The binder, a nanobody, covers a mostly helical surface on a DUF86 domain-containing protein from a Thermoprotei archaeon, where a hydrophobic patch lies among charged side chains. All structures and effects here come from computer prediction, and none has been confirmed by experiment.

Target: MGVLTSLAGSVEENVKGLEKLLETRGVEGVFTDFIAYNAALHMLQTCVQALIDMAFRVLSSLGEKPPDSYGEAAEALFRLGVLCRESRDKLKSMIGFRNILIHRYLELDHELLREILADKKFRDALKIAKEILEYAYQNGIDP

Starting binder: EVQLVESGGGLVQAGGSLRLSCVASGITGDILDLAWYRQPPGNERDWVATIIFGRAFYADSVKGRFTVSRDNAKNTLYLQMNSLEPEDTATYYCWDNVNLIWGQGTLVTVSS

This is the structural model for those sequences.
């Protein structure tokens, strides 16, 4: 199993975990249980990191200079035709979300997490992973 | 390279309004998820508002009084501040969550 396929599998596994958590607890139930809250955050962060790792892997395979930031990696994927504009924008927002969580701005963290869970925004990670894999397949990059 | 420049600060009486701007350079035509923070004199930097995932989020202390918006064609984030109170006195900073970049700040002073 190639590195990109393994990373996409990690995205899928964590998205399924988030869906199961929501089935079991509902959105508000996540906020009332310390373990559920931290599991949701961990699964979201893992999805975003896997997408970042996929981005860097594809850029390296294309002979691109390493990006100076995760945001520049997302931009490069769009410029090269790997991601559509919508997916580039969503990936940049996911990177921003990951960075917000590291800084632990609690008031913002809760409102943002609630929005992501309620609207199932985390499912967009699957779409992004699929776009990267499809590009890799079509361009001879070892998935 | 992304750079953020705030403007529009100044002195305003309580109950007044002010509009801040944050211009991002080094990025052309793209959507930027940006935030406003403020640092009251002698205090730590506090979160004010963020646009991310195409949605605006606000600290409880400013909800209903402040509105954030952005003009992607100009790479500019705006903060419309209404019903200003002396407690809103602070240096206001623009922040890019994706690139981890702060602006230099613009001072807002709200007098009684």

Residues are numbered sequentially along each chain, without an antibody numbering scheme. Mutations are always in the binder, and each variant is built on, and compared with, the best design so far.

## Positions 52 and 53

Problem: Would isoleucine 52 to proline, with phenylalanine 53 to leucine, be predicted to mature affinity?

Solution: No, predicted affinity erodes sharply, and no reliable binding pose emerges. Both original CDR2 residues rest on the target's Ser93, Phe97 and Leu112. Proline constrains the backbone and leucine is smaller than phenylalanine, so either could spoil the fit.

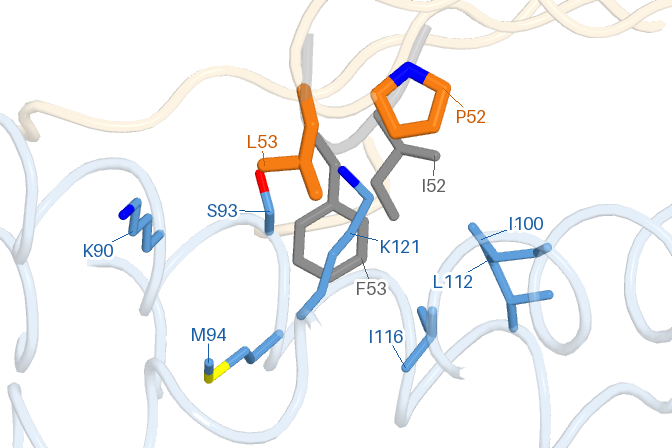
Isoleucine 52 to proline and phenylalanine 53 to leucine, overlaid on the earlier pose near target Ser93, Met94 and Leu112, with old side chains gray, new ones orange and target residues blue. These views use one predicted model apiece and draw its polar contacts as dashes; the text follows the consensus of the predictions, so the two can differ.

## Positions 30 and 53

Problem: Should aspartate 30 to glutamine, with phenylalanine 53 to aspartate, raise or lower predicted binding?

Solution: Lower it, and steeply. The variant cannot be placed with confidence. Glutamine cannot keep Asp30's salt bridge to target Arg88, while aspartate puts a charge where Phe53 meets target Met94, Phe97 and Ile116. Either may be responsible.

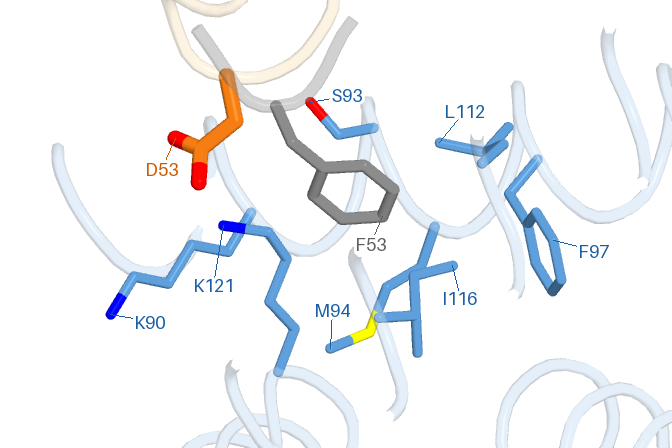
Phenylalanine 53 to aspartate, overlaid on the earlier pose near target Met94, Phe97 and Ile116.

## Position 30

Problem: If we swap in aspartate 30 to leucine alone, does the modelled hold change?

Solution: Yes, the binder is predicted to lose much of its hold, again without a dependable pose. This CDR1 position faces target Arg88, so an oily side chain probably makes a poor substitute for a negative charge.

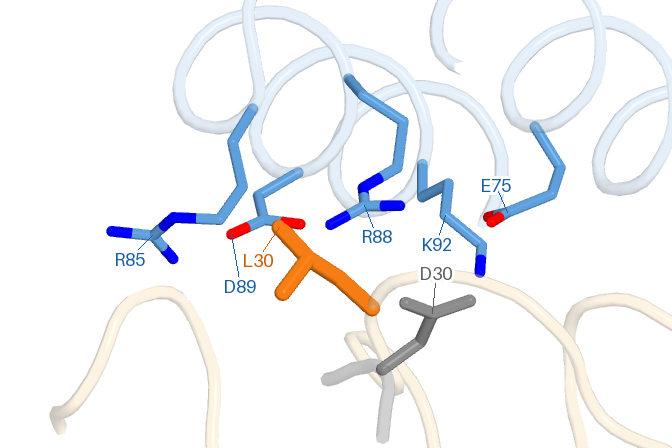
Aspartate 30 to leucine, overlaid on the earlier pose near target Arg85, Arg88 and Asp89.

## Positions 55 and 100

Problem: Would arginine 55 to serine, with leucine 100 to glutamate, count as affinity-maturing?

Solution: Yes, predicted affinity improves, and both mutations are carried forward. In CDR2, Ser55 replaces a salt bridge to target Glu115 with a hydrogen bond. In CDR3, Glu100 lies against target Asn99, as leucine does. Small or polar groups may suit these spots, but the two contributions cannot be separated.

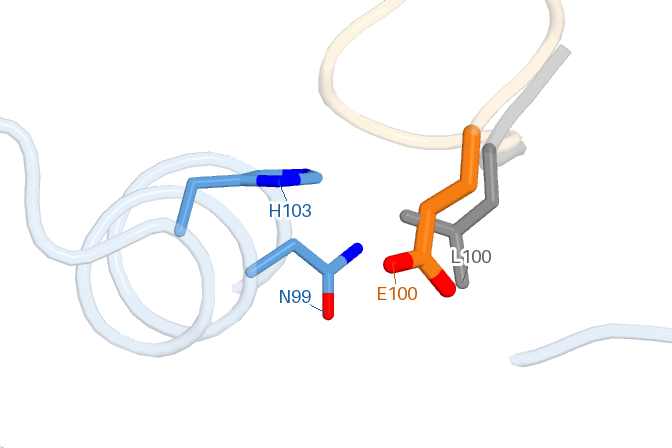
Leucine 100 to glutamate, beside target Asn99 and His103.

## Position 57

Problem: Is phenylalanine 57 to tyrosine expected to raise or lower binding?

Solution: Neither; predicted binding stays about level, so Phe57 remains. The CDR2 ring still covers target Glu111, Leu112 and Glu115, though it leaves Leu108. Tyrosine gains a hydrogen bond to Glu115 while binder Ser55 loses its own, plausibly an even trade.

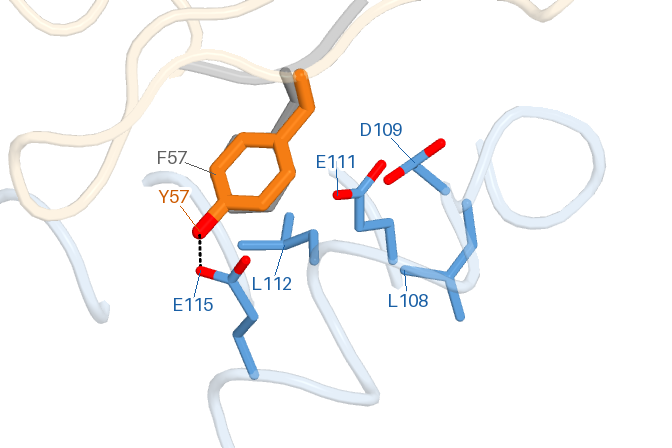
Phenylalanine 57 to tyrosine, beside target Glu111, Leu112 and Glu115.

## Positions 59 and 100

Problem: With alanine 59 to glycine and glutamate 100 to arginine, does the binder hold on differently?

Solution: Yes, its predicted hold is far weaker, and no trustworthy pose is found. Ala59 only grazes target Glu107, but glycine could loosen CDR2. Arginine reverses the charge next to target Asn99, which could also matter.

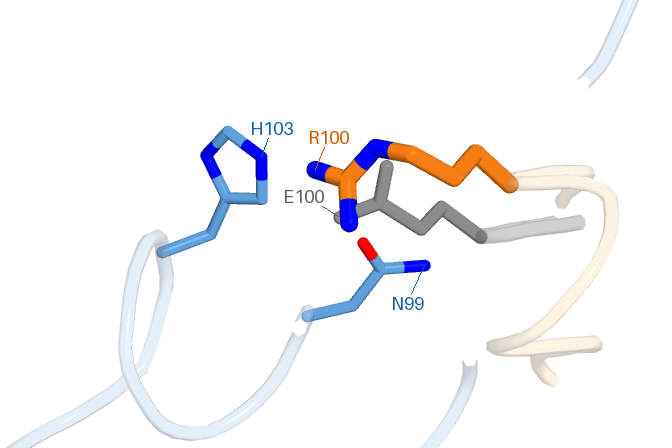
Glutamate 100 to arginine, beside target Asn99 and His103.

## Position 53

Problem: Would phenylalanine 53 to glutamine mature affinity?

Solution: No, computed affinity falls drastically, and the pose becomes uncertain. Phe53 spans target Ser93, Met94, Phe97, Leu112, Ile116 and Lys121. This single mutation suggests that a flexible, polar amide cannot replace a ring on that largely hydrophobic patch.

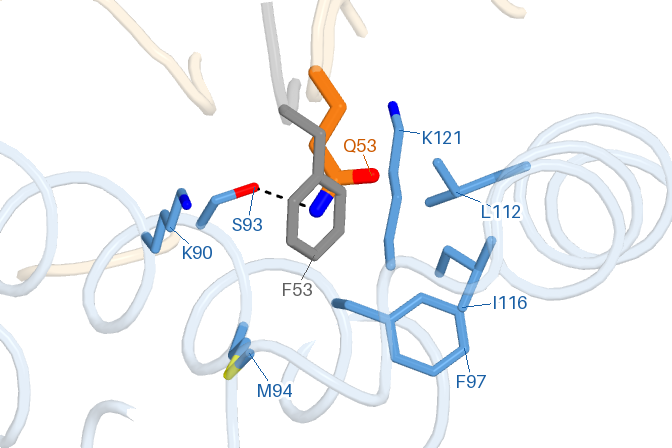
Phenylalanine 53 to glutamine, overlaid on the earlier pose near target Met94, Phe97, Leu112 and Ile116.

## Position 97

Problem: Which way should asparagine 97 to leucine move binding?

Solution: Up, according to the prediction, and Leu97 joins the best design so far. Like asparagine, this CDR3 residue touches target Gly96 and Ile100 and makes a backbone hydrogen bond to target Asn99. Leucine probably suits those nonpolar neighbors better. Other contacts shift too: binder Glu100 now packs against target His103, while binder Asp30 loses a salt bridge to target Arg85.

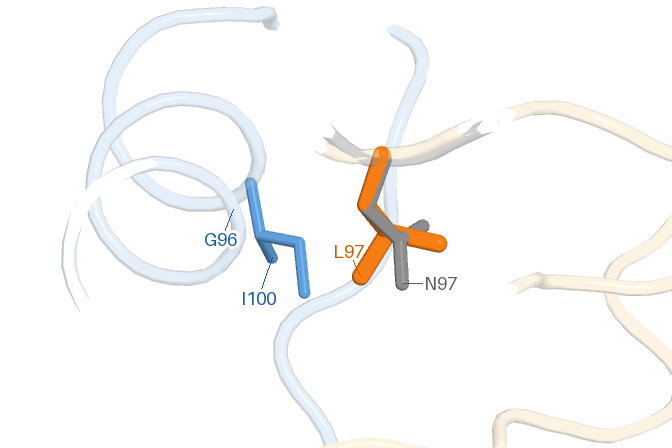
Asparagine 97 to leucine, beside target Gly96 and Ile100.

## Positions 52 and 100

Problem: Do isoleucine 52 to threonine and glutamate 100 to tyrosine change the binder's hold?

Solution: Yes, the modelled hold weakens greatly. Thr52 keeps target Leu112 but loses Ser93, Gly96 and Phe97. Tyr100 still touches target Asn99 and His103, but lacks glutamate's hydrogen bond to the histidine. Both losses may contribute.

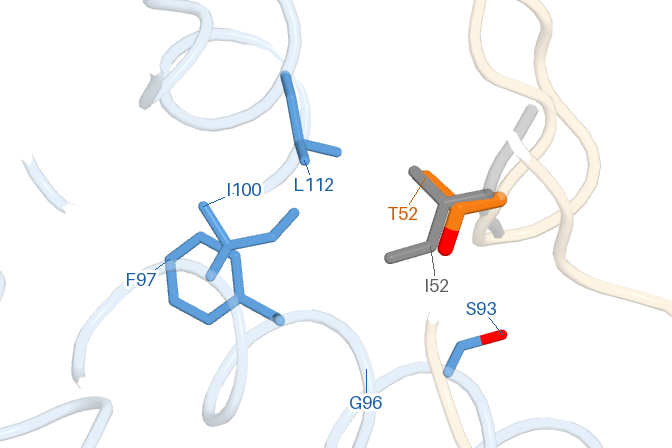
Isoleucine 52 to threonine, beside target Ser93, Gly96, Phe97 and Leu112.

## Positions 28 and 52

Problem: Would threonine 28 to leucine, with isoleucine 52 to phenylalanine, be an affinity-maturing change?

Solution: No, predicted affinity erodes badly. In CDR1, Leu28 turns a glancing contact with target Glu72 into packing and adds a backbone hydrogen bond to target Lys92. Phe52 trades target Gly96 for Ile116, and neighboring Phe53 loses its backbone hydrogen bond to target Ser93. The ring may crowd the patch, though its effect is not isolated.

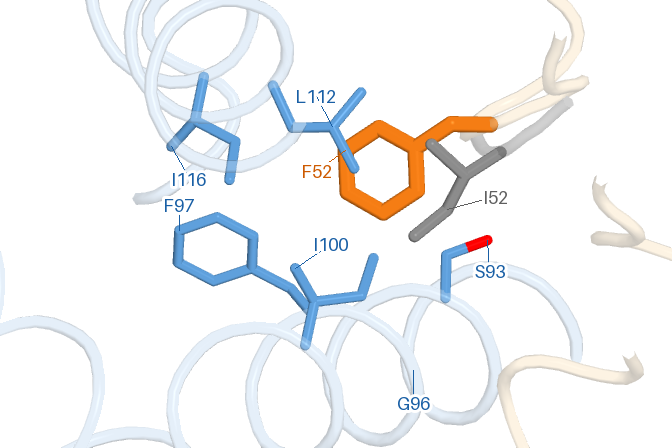
Isoleucine 52 to phenylalanine, beside target Ser93, Gly96, Phe97 and Ile116.

## Positions 57 and 100

Problem: Should phenylalanine 57 to arginine, with glutamate 100 to arginine, raise or lower binding?

Solution: The prediction is much lower binding. Arg57 forms a salt bridge with target Glu115 but loses the ring's packing against Glu111 and Glu115. Arg100 loses contact with target His103. The new charge pair apparently cannot repay these losses.

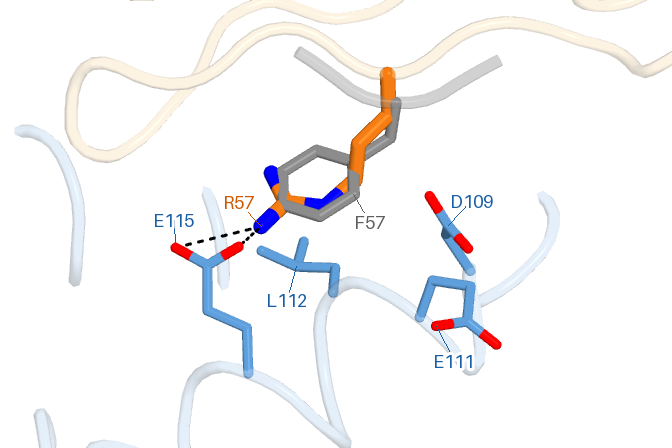
Phenylalanine 57 to arginine, beside target Glu111, Leu112 and Glu115.

## Position 99

Problem: If we swap in asparagine 99 to aspartate, does the binder hold on any differently?

Solution: Not really; the computed hold is much the same, and the binder keeps Asn99. Where this CDR3 asparagine only brushes target Ser69, aspartate hydrogen-bonds to Ser69 and the backbone of Gly71. Such bonds may do little more than replace bonds to water.

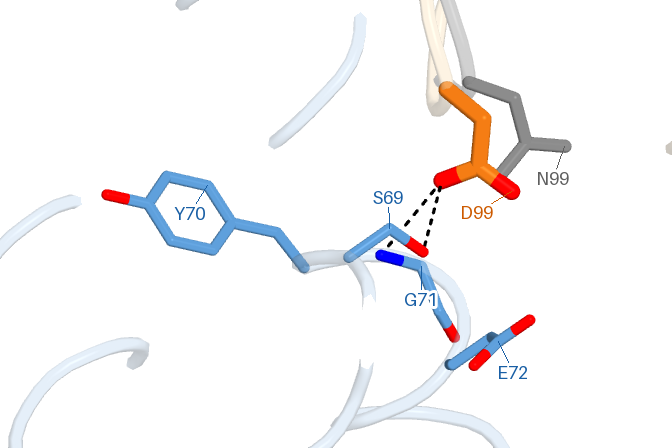
Asparagine 99 to aspartate, beside target Ser69 and Gly71.

## Positions 29 and 33

Problem: Would glycine 29 to serine, with aspartate 33 to asparagine, mature affinity?

Solution: Yes, predicted affinity rises, and both CDR1 mutations are kept. Ser29 rests against target Lys92, where glycine has no steady contact, and Asn33 retains aspartate's hydrogen bond to target Ser93. Binder Thr28 also bonds to target Glu75, and binder Asp30 regains target Arg85. The loop may be better seated, though neither mutation can claim sole credit.

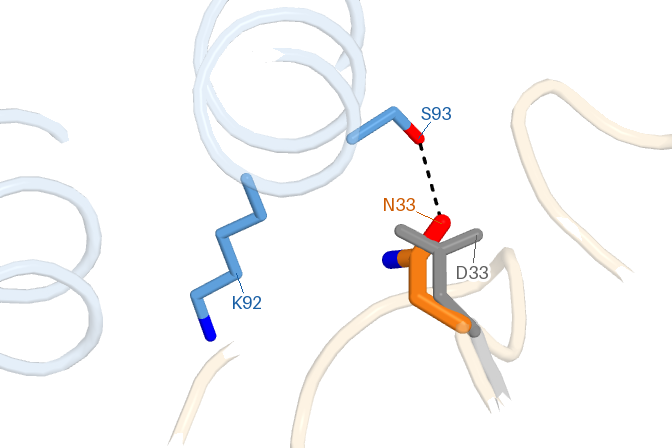
Aspartate 33 to asparagine, beside target Lys92 and Ser93.

## Positions 30 and 55

Problem: Are aspartate 30 to tyrosine and serine 55 to phenylalanine expected to raise or lower binding?

Solution: Lower it, by a wide predicted margin. Tyr30 gives up the salt bridge and scarcely reaches target Arg85. Phe55 exchanges a hydrogen bond to target Glu115 for packing against Glu115 and Lys121. Rings seem a poor match for these charged surroundings.

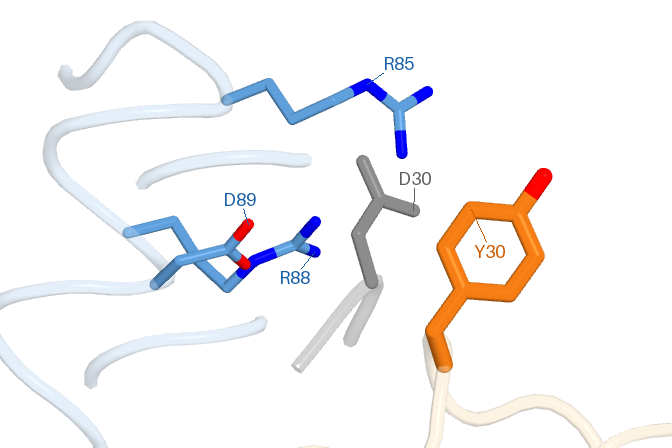
Aspartate 30 to tyrosine, beside target Arg85, Arg88 and Asp89.

## Positions 33 and 97

Problem: Do asparagine 33 to aspartate and leucine 97 to alanine alter the hold?

Solution: Yes, the binder is predicted to hold far less well. Both positions keep their partners, so the contacts explain little, although binder Glu100 stops packing against target His103. Alanine may cover target Ile100 less fully, or the restored charge at 33 may be costly.

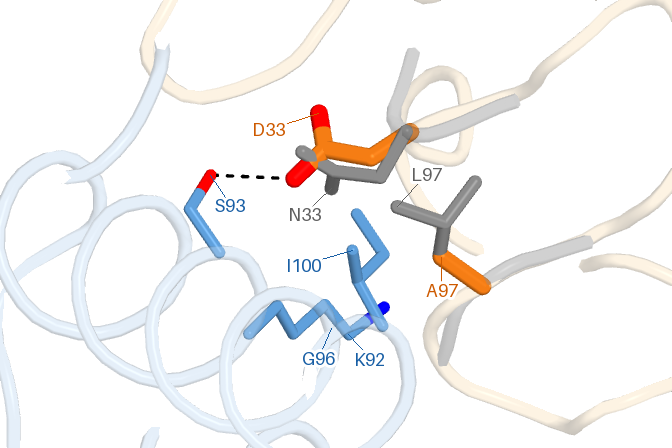
Leucine 97 to alanine and asparagine 33 to aspartate, beside target Ser93, Gly96 and Ile100.

## Position 30 again

Problem: Would aspartate 30 to tyrosine on its own mature affinity?

Solution: No, predicted affinity erodes. Tyr30 hydrogen-bonds to target Arg88 and Asp89, but the salt bridge to Arg85 disappears, as does binder Thr28's bond to target Glu75. The loss is milder than with Phe55 alongside, suggesting that the ring at 55 adds its own penalty.

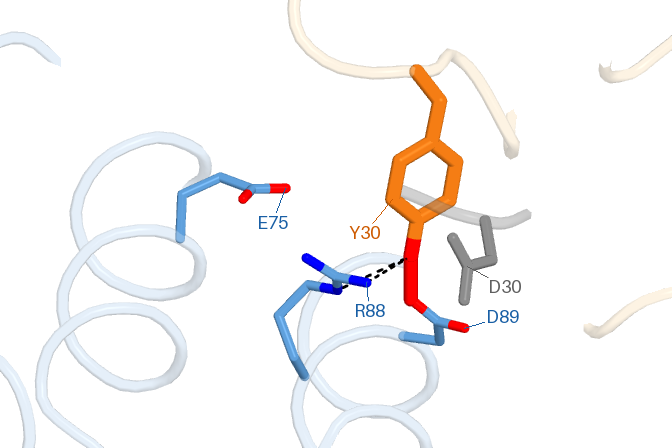
Aspartate 30 to tyrosine, with the old binder overlaid on the new pose, near target Glu75, Arg88 and Asp89.

## What this target wants

The best design overall carries glycine 29 to serine, aspartate 33 to asparagine, arginine 55 to serine, asparagine 97 to leucine and leucine 100 to glutamate. It is predicted to bind far better than the starting binder, with a confidently modelled interface.

Final binder: EVQLVESGGGLVQAGGSLRLSCVASGITSDILNLAWYRQPPGNERDWVATIIFGSAFYADSVKGRFTVSRDNAKNTLYLQMNSLEPEDTATYYCWDLVNEIWGQGTLVTVSS

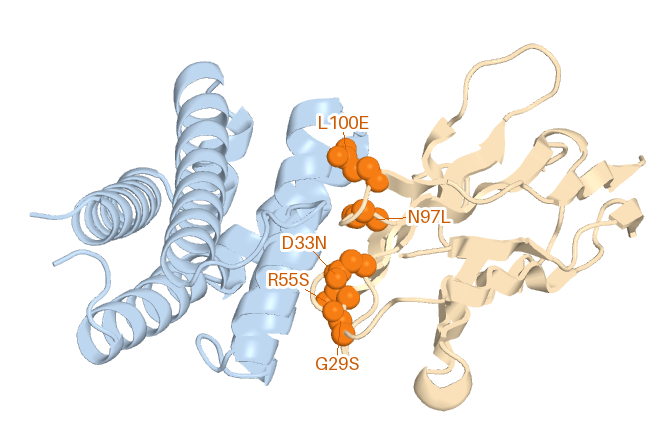
The final complex, with the target pale blue, the binder pale orange and side chains that differ from the start as orange spheres.

The predictions favor a hydrophobic core: binder Ile52 and Phe53 against target Phe97 and Leu112, and binder Leu97 against target Gly96 and Ile100. Binder position 57 accepts either phenylalanine or tyrosine, and position 99 either asparagine or aspartate.

Around that core, they favor polar binder side chains: Asp30 near the target's arginines, Ser29 against its Lys92, Asn33 against Ser93, Ser55 against Glu115 and Glu100 against His103. Of these, only Asp30 is tested alone.

They argue against replacing the binder's Phe53 or Asp30 and, less directly, against reshaping Ile52, shrinking Leu97, or placing a ring at 55 or arginine at 57 or 100. An extra hydrogen bond or salt bridge is not by itself enough to improve predicted binding.